Side-chain swaps in a minibinder for a PKD domain-containing protein

The target was a PKD domain-containing protein from Bacteroidota.

Target sequence: MKATSVLFVAFLFFAASCGKTPFPCFIVSEKEDSIPVNKMVYFNAICSDNAKEYFWAFPNDSVAYEEYVGYIFRDTGNAEVSLMVGNGNKTQRMVKHLHVVQ

Starting binder sequence: DELDEIYEELRRASNGDNLGFLSLMLKFIRRQRSAESAKRLFEFLADRIDDDDALAIFKENGERVLARIERNQ

This is the structural model for those sequences.
Amino acid sequence: MKATSVLFVAFLFFAASCGKTPFPCFIVSEKEDSIPVNKMVYFNAICSDNAKEYFWAFPNDSVAYEEYVGYIFRDTGNAEVSLMVGNGNKTQRMVKHLHVVQ
Amino acid sequence: DELDEIYEELRRASNGDNLGFLSLMLKFIRRQRSAESAKRLFEFLADRIDDDDALAIFKENGERVLARIERNQ
């Protein structure tokens, strides 16, 4: 492998990710202050901008990588859900605080 | 008329996924060039949502989008 080819490829990675800053956005299939416990709840991030990659963090160290995901909350009370989106170089993160009820 | 065509394109793109439909609407609202245009689009889309639960989710999220746009103007 040529040394110049390695440097050129590394430069292209850098240049290919000079697009607009990604914008995280998601909505929840239930009202955020009235999330039902023990029921599948859906999360949709299609409203995000400049996003090629998705990373969800749910309670109990649960993670997901899709644009559209489901999760079941097992405990009532306040729950934190975060979405991080990336474009290959830059990432941005948002958090929603949900209230899970019986 | 133009807004009606946008509405129908968003409905087709959602492929029957109501949550996806709402999410696409929010994306279009955020992409408006002005806060005034974003608000008009928000009100237009809200008026066409028949399902009360979907409308509540849309309004909650859409009002946050509008507030952020206005703050950044």
């Amino acid at each position: 492998m040529k040394a110049t080819s390695v440097l050129f490829v590394a430069f292209l990675f850098f240049a290919a990710s000079c697009g607009k800053t990604p914008f995280p956005c998601f909505i929840v299939s239930e009202k955020e202050d009235s999330i039902p416990v023990n029921k599948m709840v859906y999360f949709n991030a299609i409203c995000s901008d400049n996003a090629k990659e998705y990373f969800w963090a749910f309670p109990n160290d649960s993670v997901a990588y899709e644009e559209y995901v489901g999760y079941i909350f097992r405990d009532t009370g306040n729950a934190e859900v975060s979405l991080m989106v990336g474009n290959g170089n830059k990432t941005q993160r948002m958090v929603k605080h949900l209230h899970v009820v019986q | 008329d133009e807004l009606d065509e946008i509405y129908e394109e968003l409905r087709r793109a959602s492929n029957g996924d109501n949550l996806g439909f709402l999410s696409l609407m929010l994306k279009f609202i955020r992409r408006q060039r002005s806060a005034e245009s974003a608000k008009r689009l928000f009100e237009f889309l809200a008026d066409r949502i028949d399902d009360d639960d979907a409308l509540a989710i849309f309004k909650e999220n859409g009002e946050r989008v509008l507030a952020r746009i206005e703050r950044n103007q």

Every structure here was computed, and every reported effect reflects how a prediction judged the interface, with nothing measured.

The first variant changed the binder's arginine 31 to glycine, glutamate 60 to arginine, arginine 64 to valine and asparagine 72 to alanine. It ranked worse than the starting design, which remained the working design. Arg31 and Arg64 had formed salt bridges with the target's Asp49 and Glu32, which neither glycine nor valine can do. Losing these may have outweighed removing the binder's Glu60 from beside the like-charged Glu32, but the variant could not be placed reliably on the target, so its contacts were unknown.

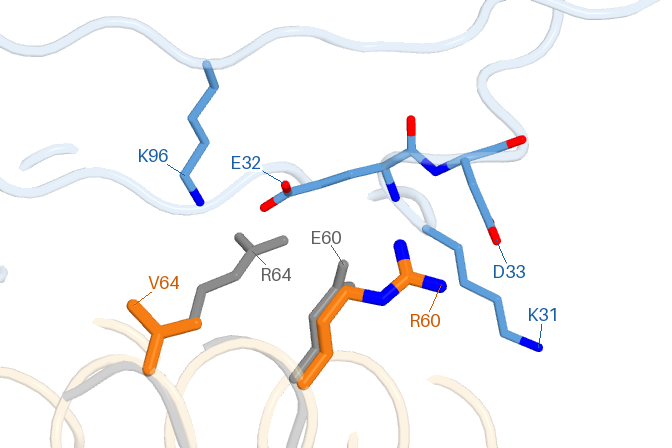
Glutamate 60 to arginine and arginine 64 to valine, overlaid on the earlier pose near the target's Glu32 and Lys96, with old side chains gray, new ones orange and target residues blue. Only one of the repeated predictions is pictured each time, with dashes for its possible hydrogen bonds; the discussion ignores those that don't recur across predictions.

Swapping leucine 26 to arginine, isoleucine 57 to tyrosine and glutamate 60 to phenylalanine lowered predicted affinity and left the binding mode uncertain. The binder's Ile57 and Glu60 had rested against the target's loop at Ser29, Glu30 and Glu32, while Leu26 grazed the target's Ile27. Aromatic rings beside a polar loop and a charge beside a hydrophobic side chain were both plausible mismatches.

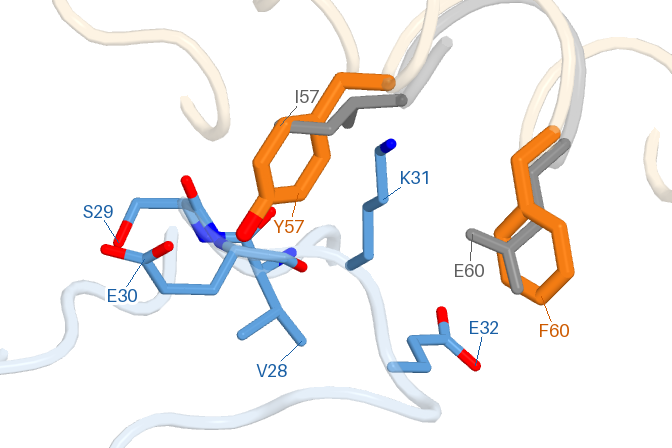
Isoleucine 57 to tyrosine and glutamate 60 to phenylalanine, overlaid on the earlier pose by the target's Ser29, Glu30 and Glu32.

Glycine 20 to tyrosine, serine 23 to leucine, arginine 30 to aspartate and arginine 64 to methionine were together predicted to be harmful. In the binder's second helix, Ser23 had hydrogen-bonded to the target's Asn44 and the backbone of Ile46 and Cys47, and Arg30 had paired with the target's Asp49. The new side chains could supply neither these bonds nor Arg64's salt bridge, and no dependable pose emerged.

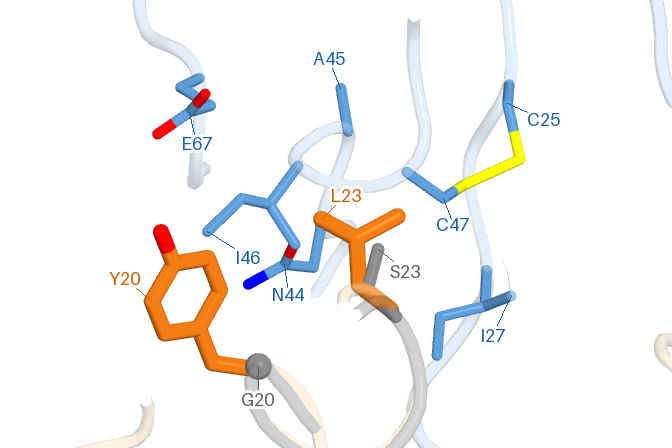
Serine 23 to leucine and glycine 20 to tyrosine, overlaid on the earlier pose near the target's Asn44, Ile46 and Cys47.

A variant with glycine 20 to leucine and arginine 30 to aspartate also ranked worse, without a settled pose. The binder's Arg30 had lain against the target's Phe23 and hydrogen-bonded to the Cys47 backbone, besides pairing with Asp49. Aspartate is much shorter and would probably repel Asp49, although leucine might also have crowded the target's Asn44 and Ile46.

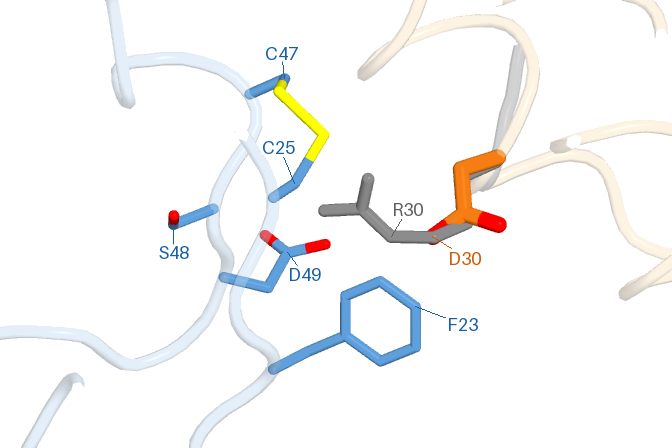
Arginine 30 to aspartate, overlaid on the earlier pose near the target's Phe23, Cys47 and Asp49.

Predicted affinity fell with lysine 27 to arginine and glutamate 60 to aspartate. The binder's Lys27 had leaned on the target's Cys47 and hydrogen-bonded to the Ser48 backbone. Both swaps preserved charge, yet the complex became uncertain. Arginine's broader tip may have fitted poorly, or the shorter aspartate may have lost packing on the target's Glu32 while still repelling it.

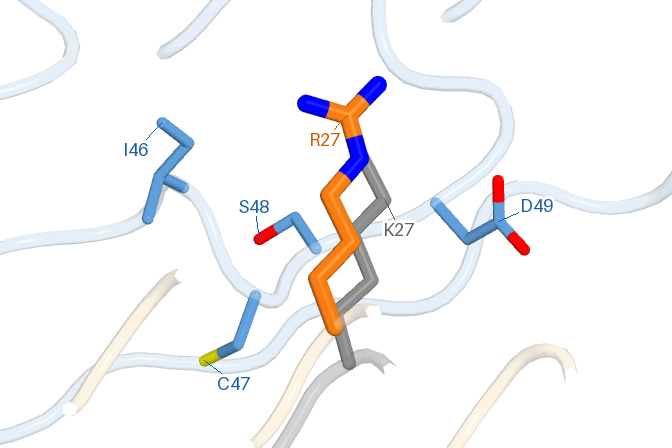
Lysine 27 to arginine, near the target's Cys47 and Ser48.

The combination of aspartate 17 to asparagine, leucine 19 to arginine and isoleucine 57 to valine ranked worse and yielded no trustworthy placement. The binder's Leu19 had nestled among the target's Ile27, Ser29, Tyr42, Phe43 and Asn44. Putting a charge into that partly hydrophobic patch was the likeliest cost, though the milder swaps could not be cleared.

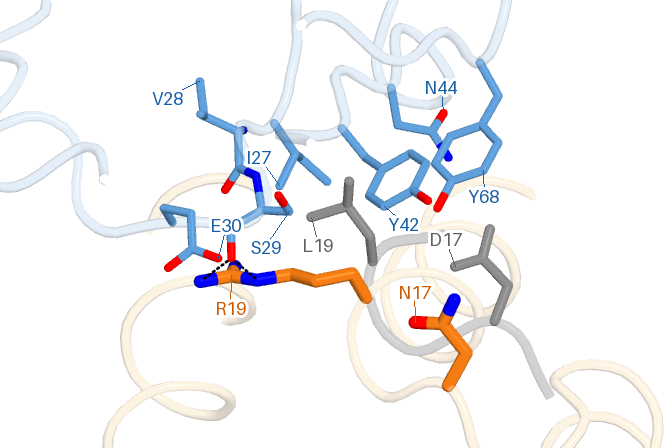
Leucine 19 to arginine and aspartate 17 to asparagine, near the target's Ile27, Tyr42, Asn44 and Tyr68.

Changing leucine 19 to tyrosine, serine 23 to arginine, glutamate 60 to histidine and arginine 64 to glutamine was predicted to be harmful. The binder's Leu19 and Ser23 had both sat close against the target's Ile27 and Asn44, where larger side chains may have lacked room. Glutamine also gave up the salt bridge to the target's Glu32. With the pose unresolved, these explanations remained inferences.

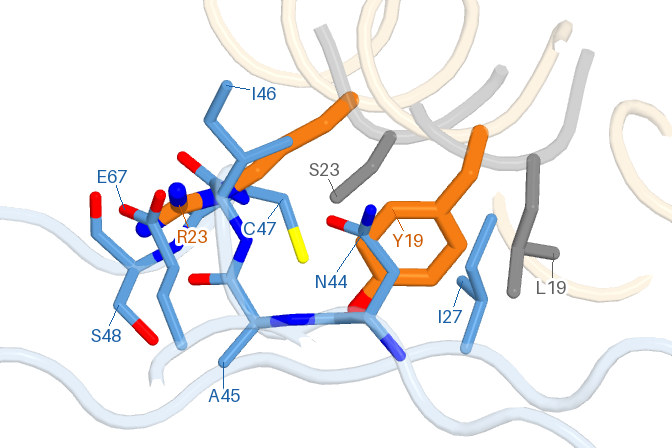
Leucine 19 to tyrosine and serine 23 to arginine, overlaid on the earlier pose near the target's Ile27, Asn44 and Ile46.

Lysine 27 to arginine, this time with arginine 30 to histidine, ranked worse and gave no clear binding mode. Both original side chains had reached the target's backbone around Cys47 and Ser48. Histidine is shorter than arginine and mostly neutral, so it would be a weak partner for the target's nearby Asp49.

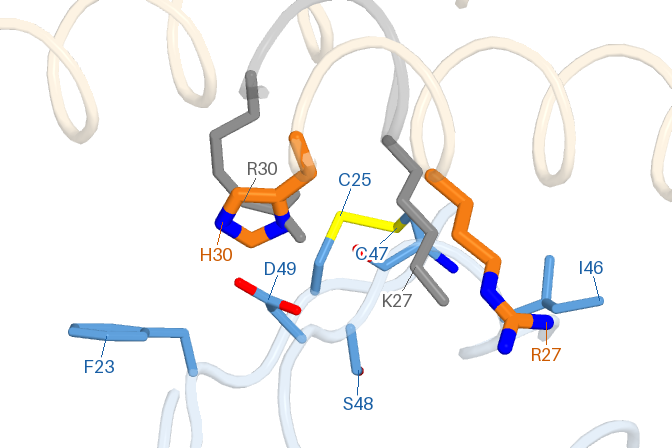
Arginine 30 to histidine and lysine 27 to arginine, near the target's Cys47, Ser48 and Asp49.

With aspartate 17 to histidine and arginine 30 to lysine, predicted affinity fell and the docking was uncertain. The binder's Asp17, in a loop, had only brushed the target's Asn44 and Tyr68. Lysine kept the charge at position 30 but lacks arginine's flat, branched tip, which may have been needed to engage the target's Cys47 backbone and Asp49 together.

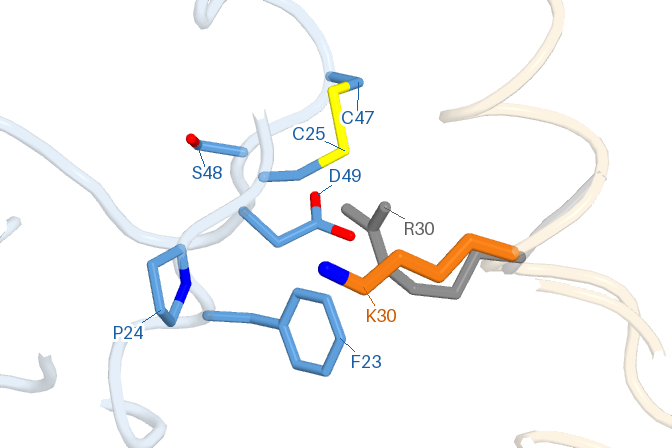
Arginine 30 to lysine, overlaid on the earlier pose near the target's Phe23, Cys47 and Asp49.

Leucine 22 to phenylalanine paired with asparagine 61 to serine ranked worse, again without a reliable complex. Asn61, in the binder's fourth helix, had touched the target's Ile27 and hydrogen-bonded to its Lys96. Serine may have been too short to do both, while phenylalanine added bulk where the binder's Leu22 had just reached the same Ile27.

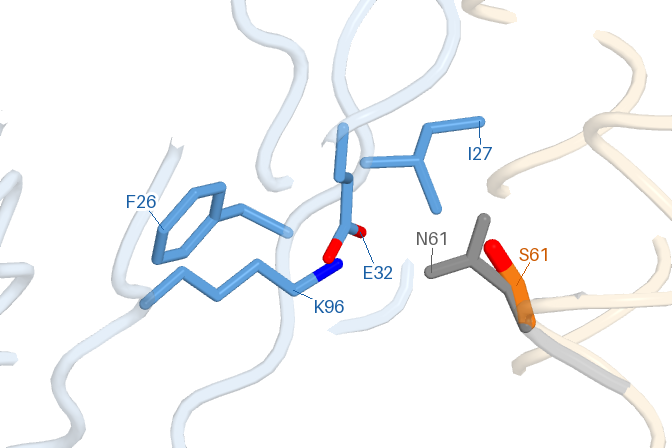
Asparagine 61 to serine, overlaid on the earlier pose near the target's Ile27 and Lys96.

A set of aspartate 17 to isoleucine, leucine 24 to phenylalanine, arginine 30 to lysine and arginine 68 to lysine was predicted to be harmful, and its pose was indeterminate. The binder's Arg30 and Arg68 had both lain against the target's Phe23, and lysines offer an aromatic ring less flat surface. The binder's Leu24 had covered the target's Ile46, so that fit may have suffered too.

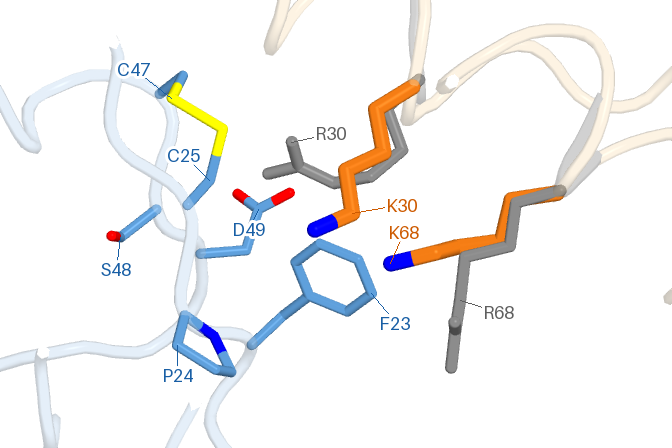
Arginine 30 to lysine and arginine 68 to lysine, overlaid on the earlier pose near the target's Phe23 and Asp49.

The variant carrying arginine 40 to glutamate and aspartate 53 to asparagine ranked far better and became the working design. Position 40, in the binder's third helix, had no lasting target contact before or after, and the new Asn53 merely skimmed the target's Ser29 and Lys31. Removing a negative charge near this largely acidic loop may have helped, but the contacts did not explain so large a gain, and neither swap was tested alone.

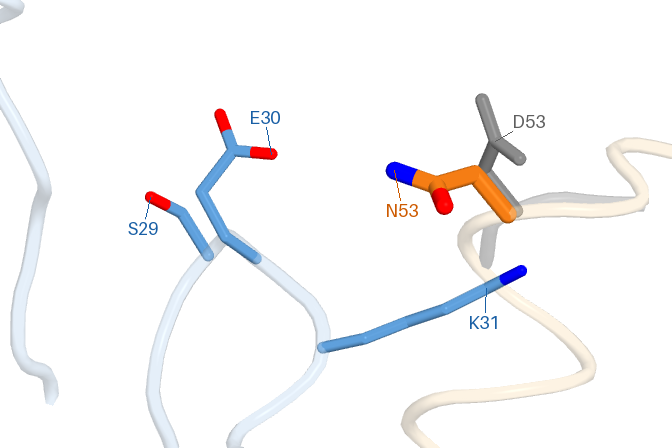
Aspartate 53 to asparagine, near the target's Ser29, Glu30 and Lys31.

On that background, lysine 27 to isoleucine, arginine 30 to histidine, glutamate 60 to aspartate and arginine 64 to isoleucine made predicted affinity fall steeply. The binder's Lys27 and Arg30 had bonded to the target's backbone, and Arg30 and Arg64 had paired with its Asp49 and Glu32. Stripping these positive charges from an acidic surface probably explained why no convincing pose remained.

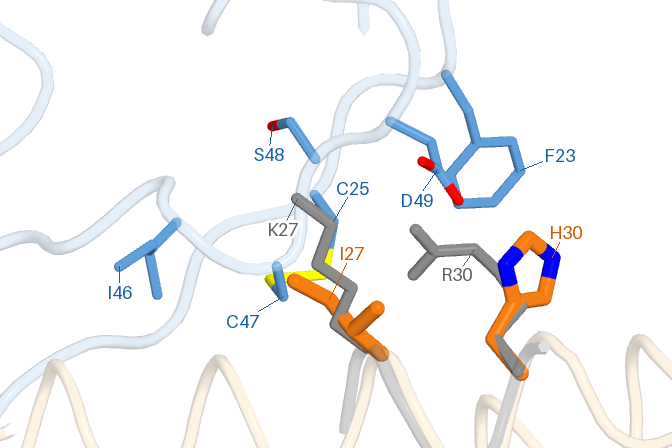
Arginine 30 to histidine and lysine 27 to isoleucine, overlaid on the earlier pose near the target's Cys47, Ser48 and Asp49.

Predicted affinity rose with arginine 11 to methionine, glycine 20 to aspartate and isoleucine 69 to valine, and all three entered the working design. Where the binder's Gly20 had scarcely met the target, Asp20 hydrogen-bonded to the target's Asn44 and packed against its Tyr68. The binder's Asp17 and Leu19 also gained contact with that ring. Positions 11 and 69 made no consistent target contact, so the short polar side chain was the likeliest contributor, though it was not isolated.

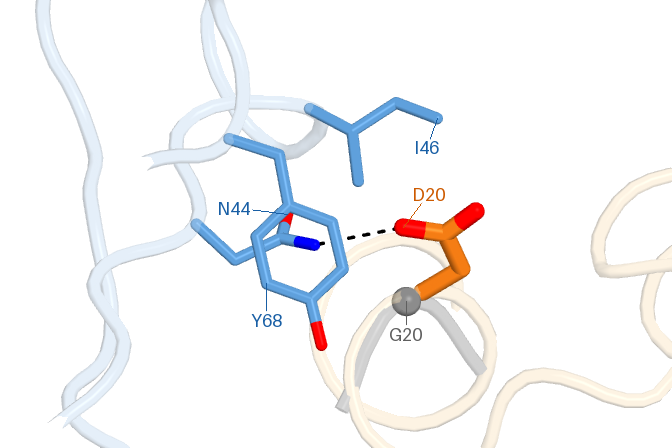
Glycine 20 to aspartate, near the target's Asn44, Ile46 and Tyr68.

Glutamate 8 to arginine with glutamate 60 to arginine ranked far worse. The binder's Glu60 had pressed against the target's Glu32 despite their like charges, but Arg60 formed no persistent contact in its place. Position 8, in the first helix, stayed off the interface. The lost packing hardly accounted for such a drop, and an indirect effect on the binder's fold or charge was possible.

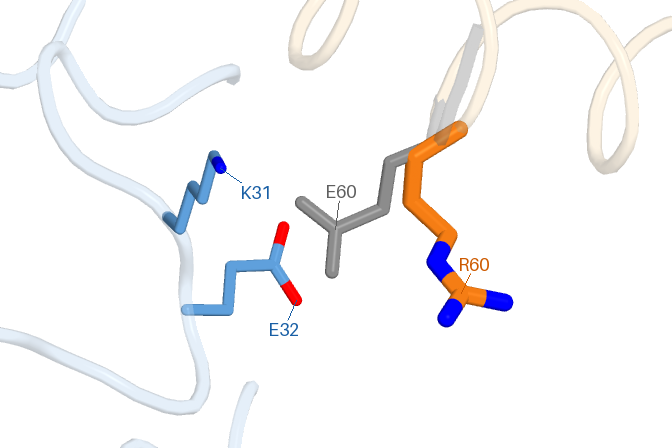
Glutamate 60 to arginine, near the target's Lys31 and Glu32.

Shortening leucine 19 to alanine and leucine 26 to valine was predicted to be very harmful. The binder's Leu19 had spanned the target's Ile27, Ser29, Tyr42, Asn44 and Tyr68, whereas Ala19 reached only Tyr42. The binder's Asp20 lost its bond to Asn44 and bonded to Tyr68 instead, while Asp17 and Asp20 both stopped packing on that ring. Val26 actually gained packing on the target's Ile27 and Cys47, which pointed to the emptied patch at position 19 as the probable cause.

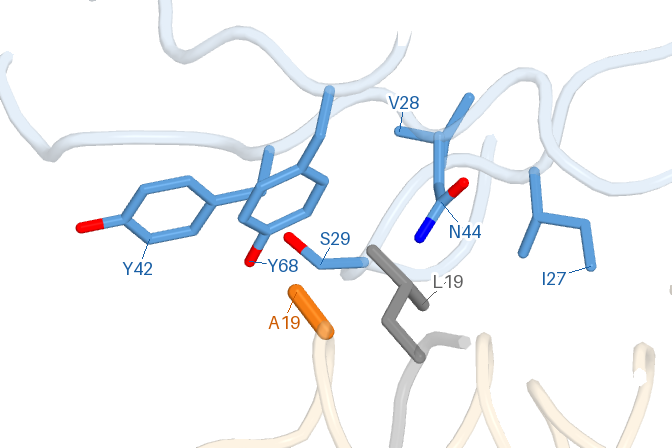
Leucine 19 to alanine, near the target's Ile27, Tyr42, Asn44 and Tyr68.

Serine 23 to threonine with asparagine 61 to leucine ranked far worse and could not be docked with confidence. Threonine kept a hydroxyl, but its extra methyl group may have crowded the spot where the binder's Ser23 met the target's Ile27, Asn44 and Ile46. Leucine could not reproduce the hydrogen bond from the binder's Asn61 to the target's Lys96. Either swap could have been responsible.

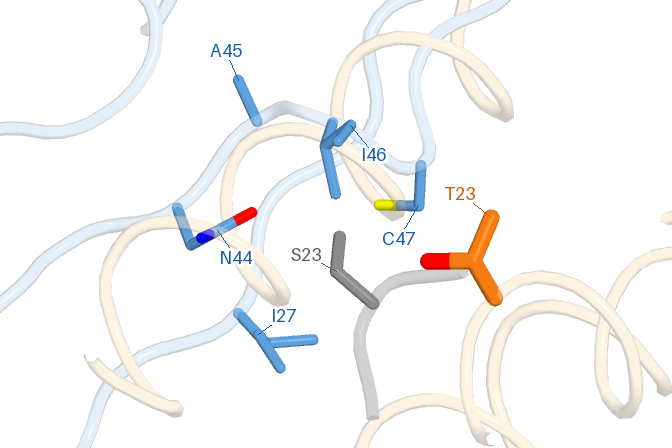
Serine 23 to threonine, overlaid on the earlier pose near the target's Ile27, Asn44 and Ile46.

Asparagine 18 to proline, leucine 26 to isoleucine, glutamate 60 to arginine and asparagine 72 to alanine were together predicted to be helpful, and were kept. This time the binder's Arg60 formed a salt bridge with the target's Glu32, and Ile26 settled onto the target's Ile27. Pro18 and Ala72 had no regular target contact, although proline may have steadied the start of the second helix. The binder's Ile57 gained contact with the target's Lys31, while Ser23 traded its hydrogen bonds and its Ile27 contact for packing on the target's Asn44. Since Arg60 had also appeared in poorer variants, any benefit from it seemed to depend on the accompanying swaps.

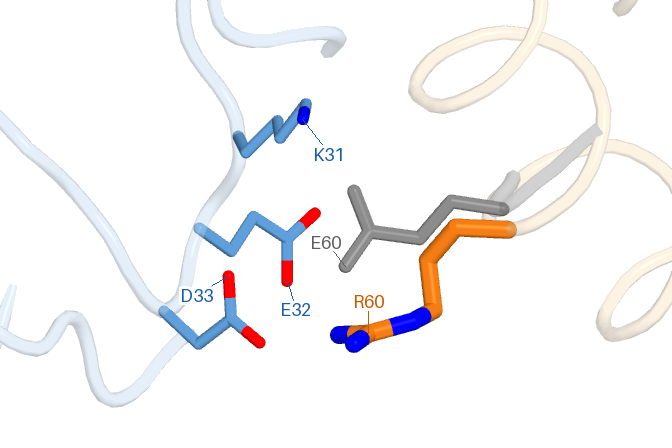
Glutamate 60 to arginine, near the target's Lys31, Glu32 and Asp33.

That variant was the best overall, ranking far better than the start with a confidently predicted interface.

Final binder sequence: DELDEIYEELMRASNGDPLDFLSLMIKFIRRQRSAESAKELFEFLADRIDDDNALAIFKRNGERVLARVERAQ

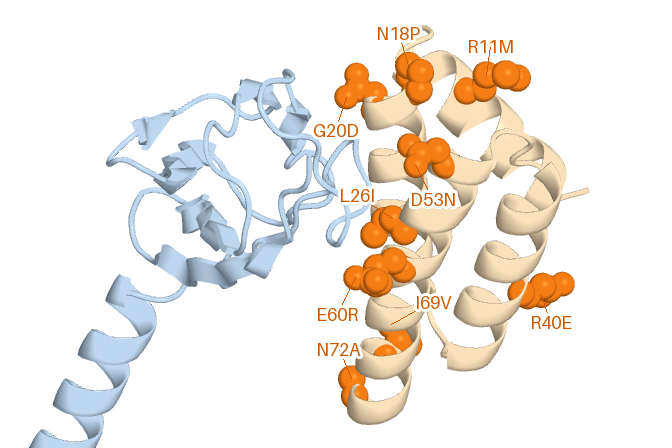
The final complex, with the target pale blue, the binder pale orange and side chains that differ from the start as orange spheres.

The predictions favored a binder whose second and fourth helices carried the interface. Hydrophobic side chains suited the target's Ile27, Tyr42 and Ile46, supplied by leucines at binder positions 19 and 24 and isoleucine at 26, while the binder's Ile57 lay along the loop at the target's Glu30 and Lys31. Aspartates at 17 and 20 engaged the target's Tyr68 and Asn44, a small serine fitted at 23, and asparagine at 61 reached the target's Lys96.

Long positive side chains were favored at the acidic edges: the binder's Lys27 and Arg30 along the target's Cys47 to Asp49, Arg68 against its Phe23, and Arg64, with Arg60 in the right setting, at its Glu32. The best design also carried Glu40 and Asn53, whose large joint gain remained unexplained. The predictions disfavored shrinking or charging Leu19, enlarging Ser23, and replacing Lys27, Arg30, Asn61 or Arg64, even conservatively, though each warning came from swaps made in combination.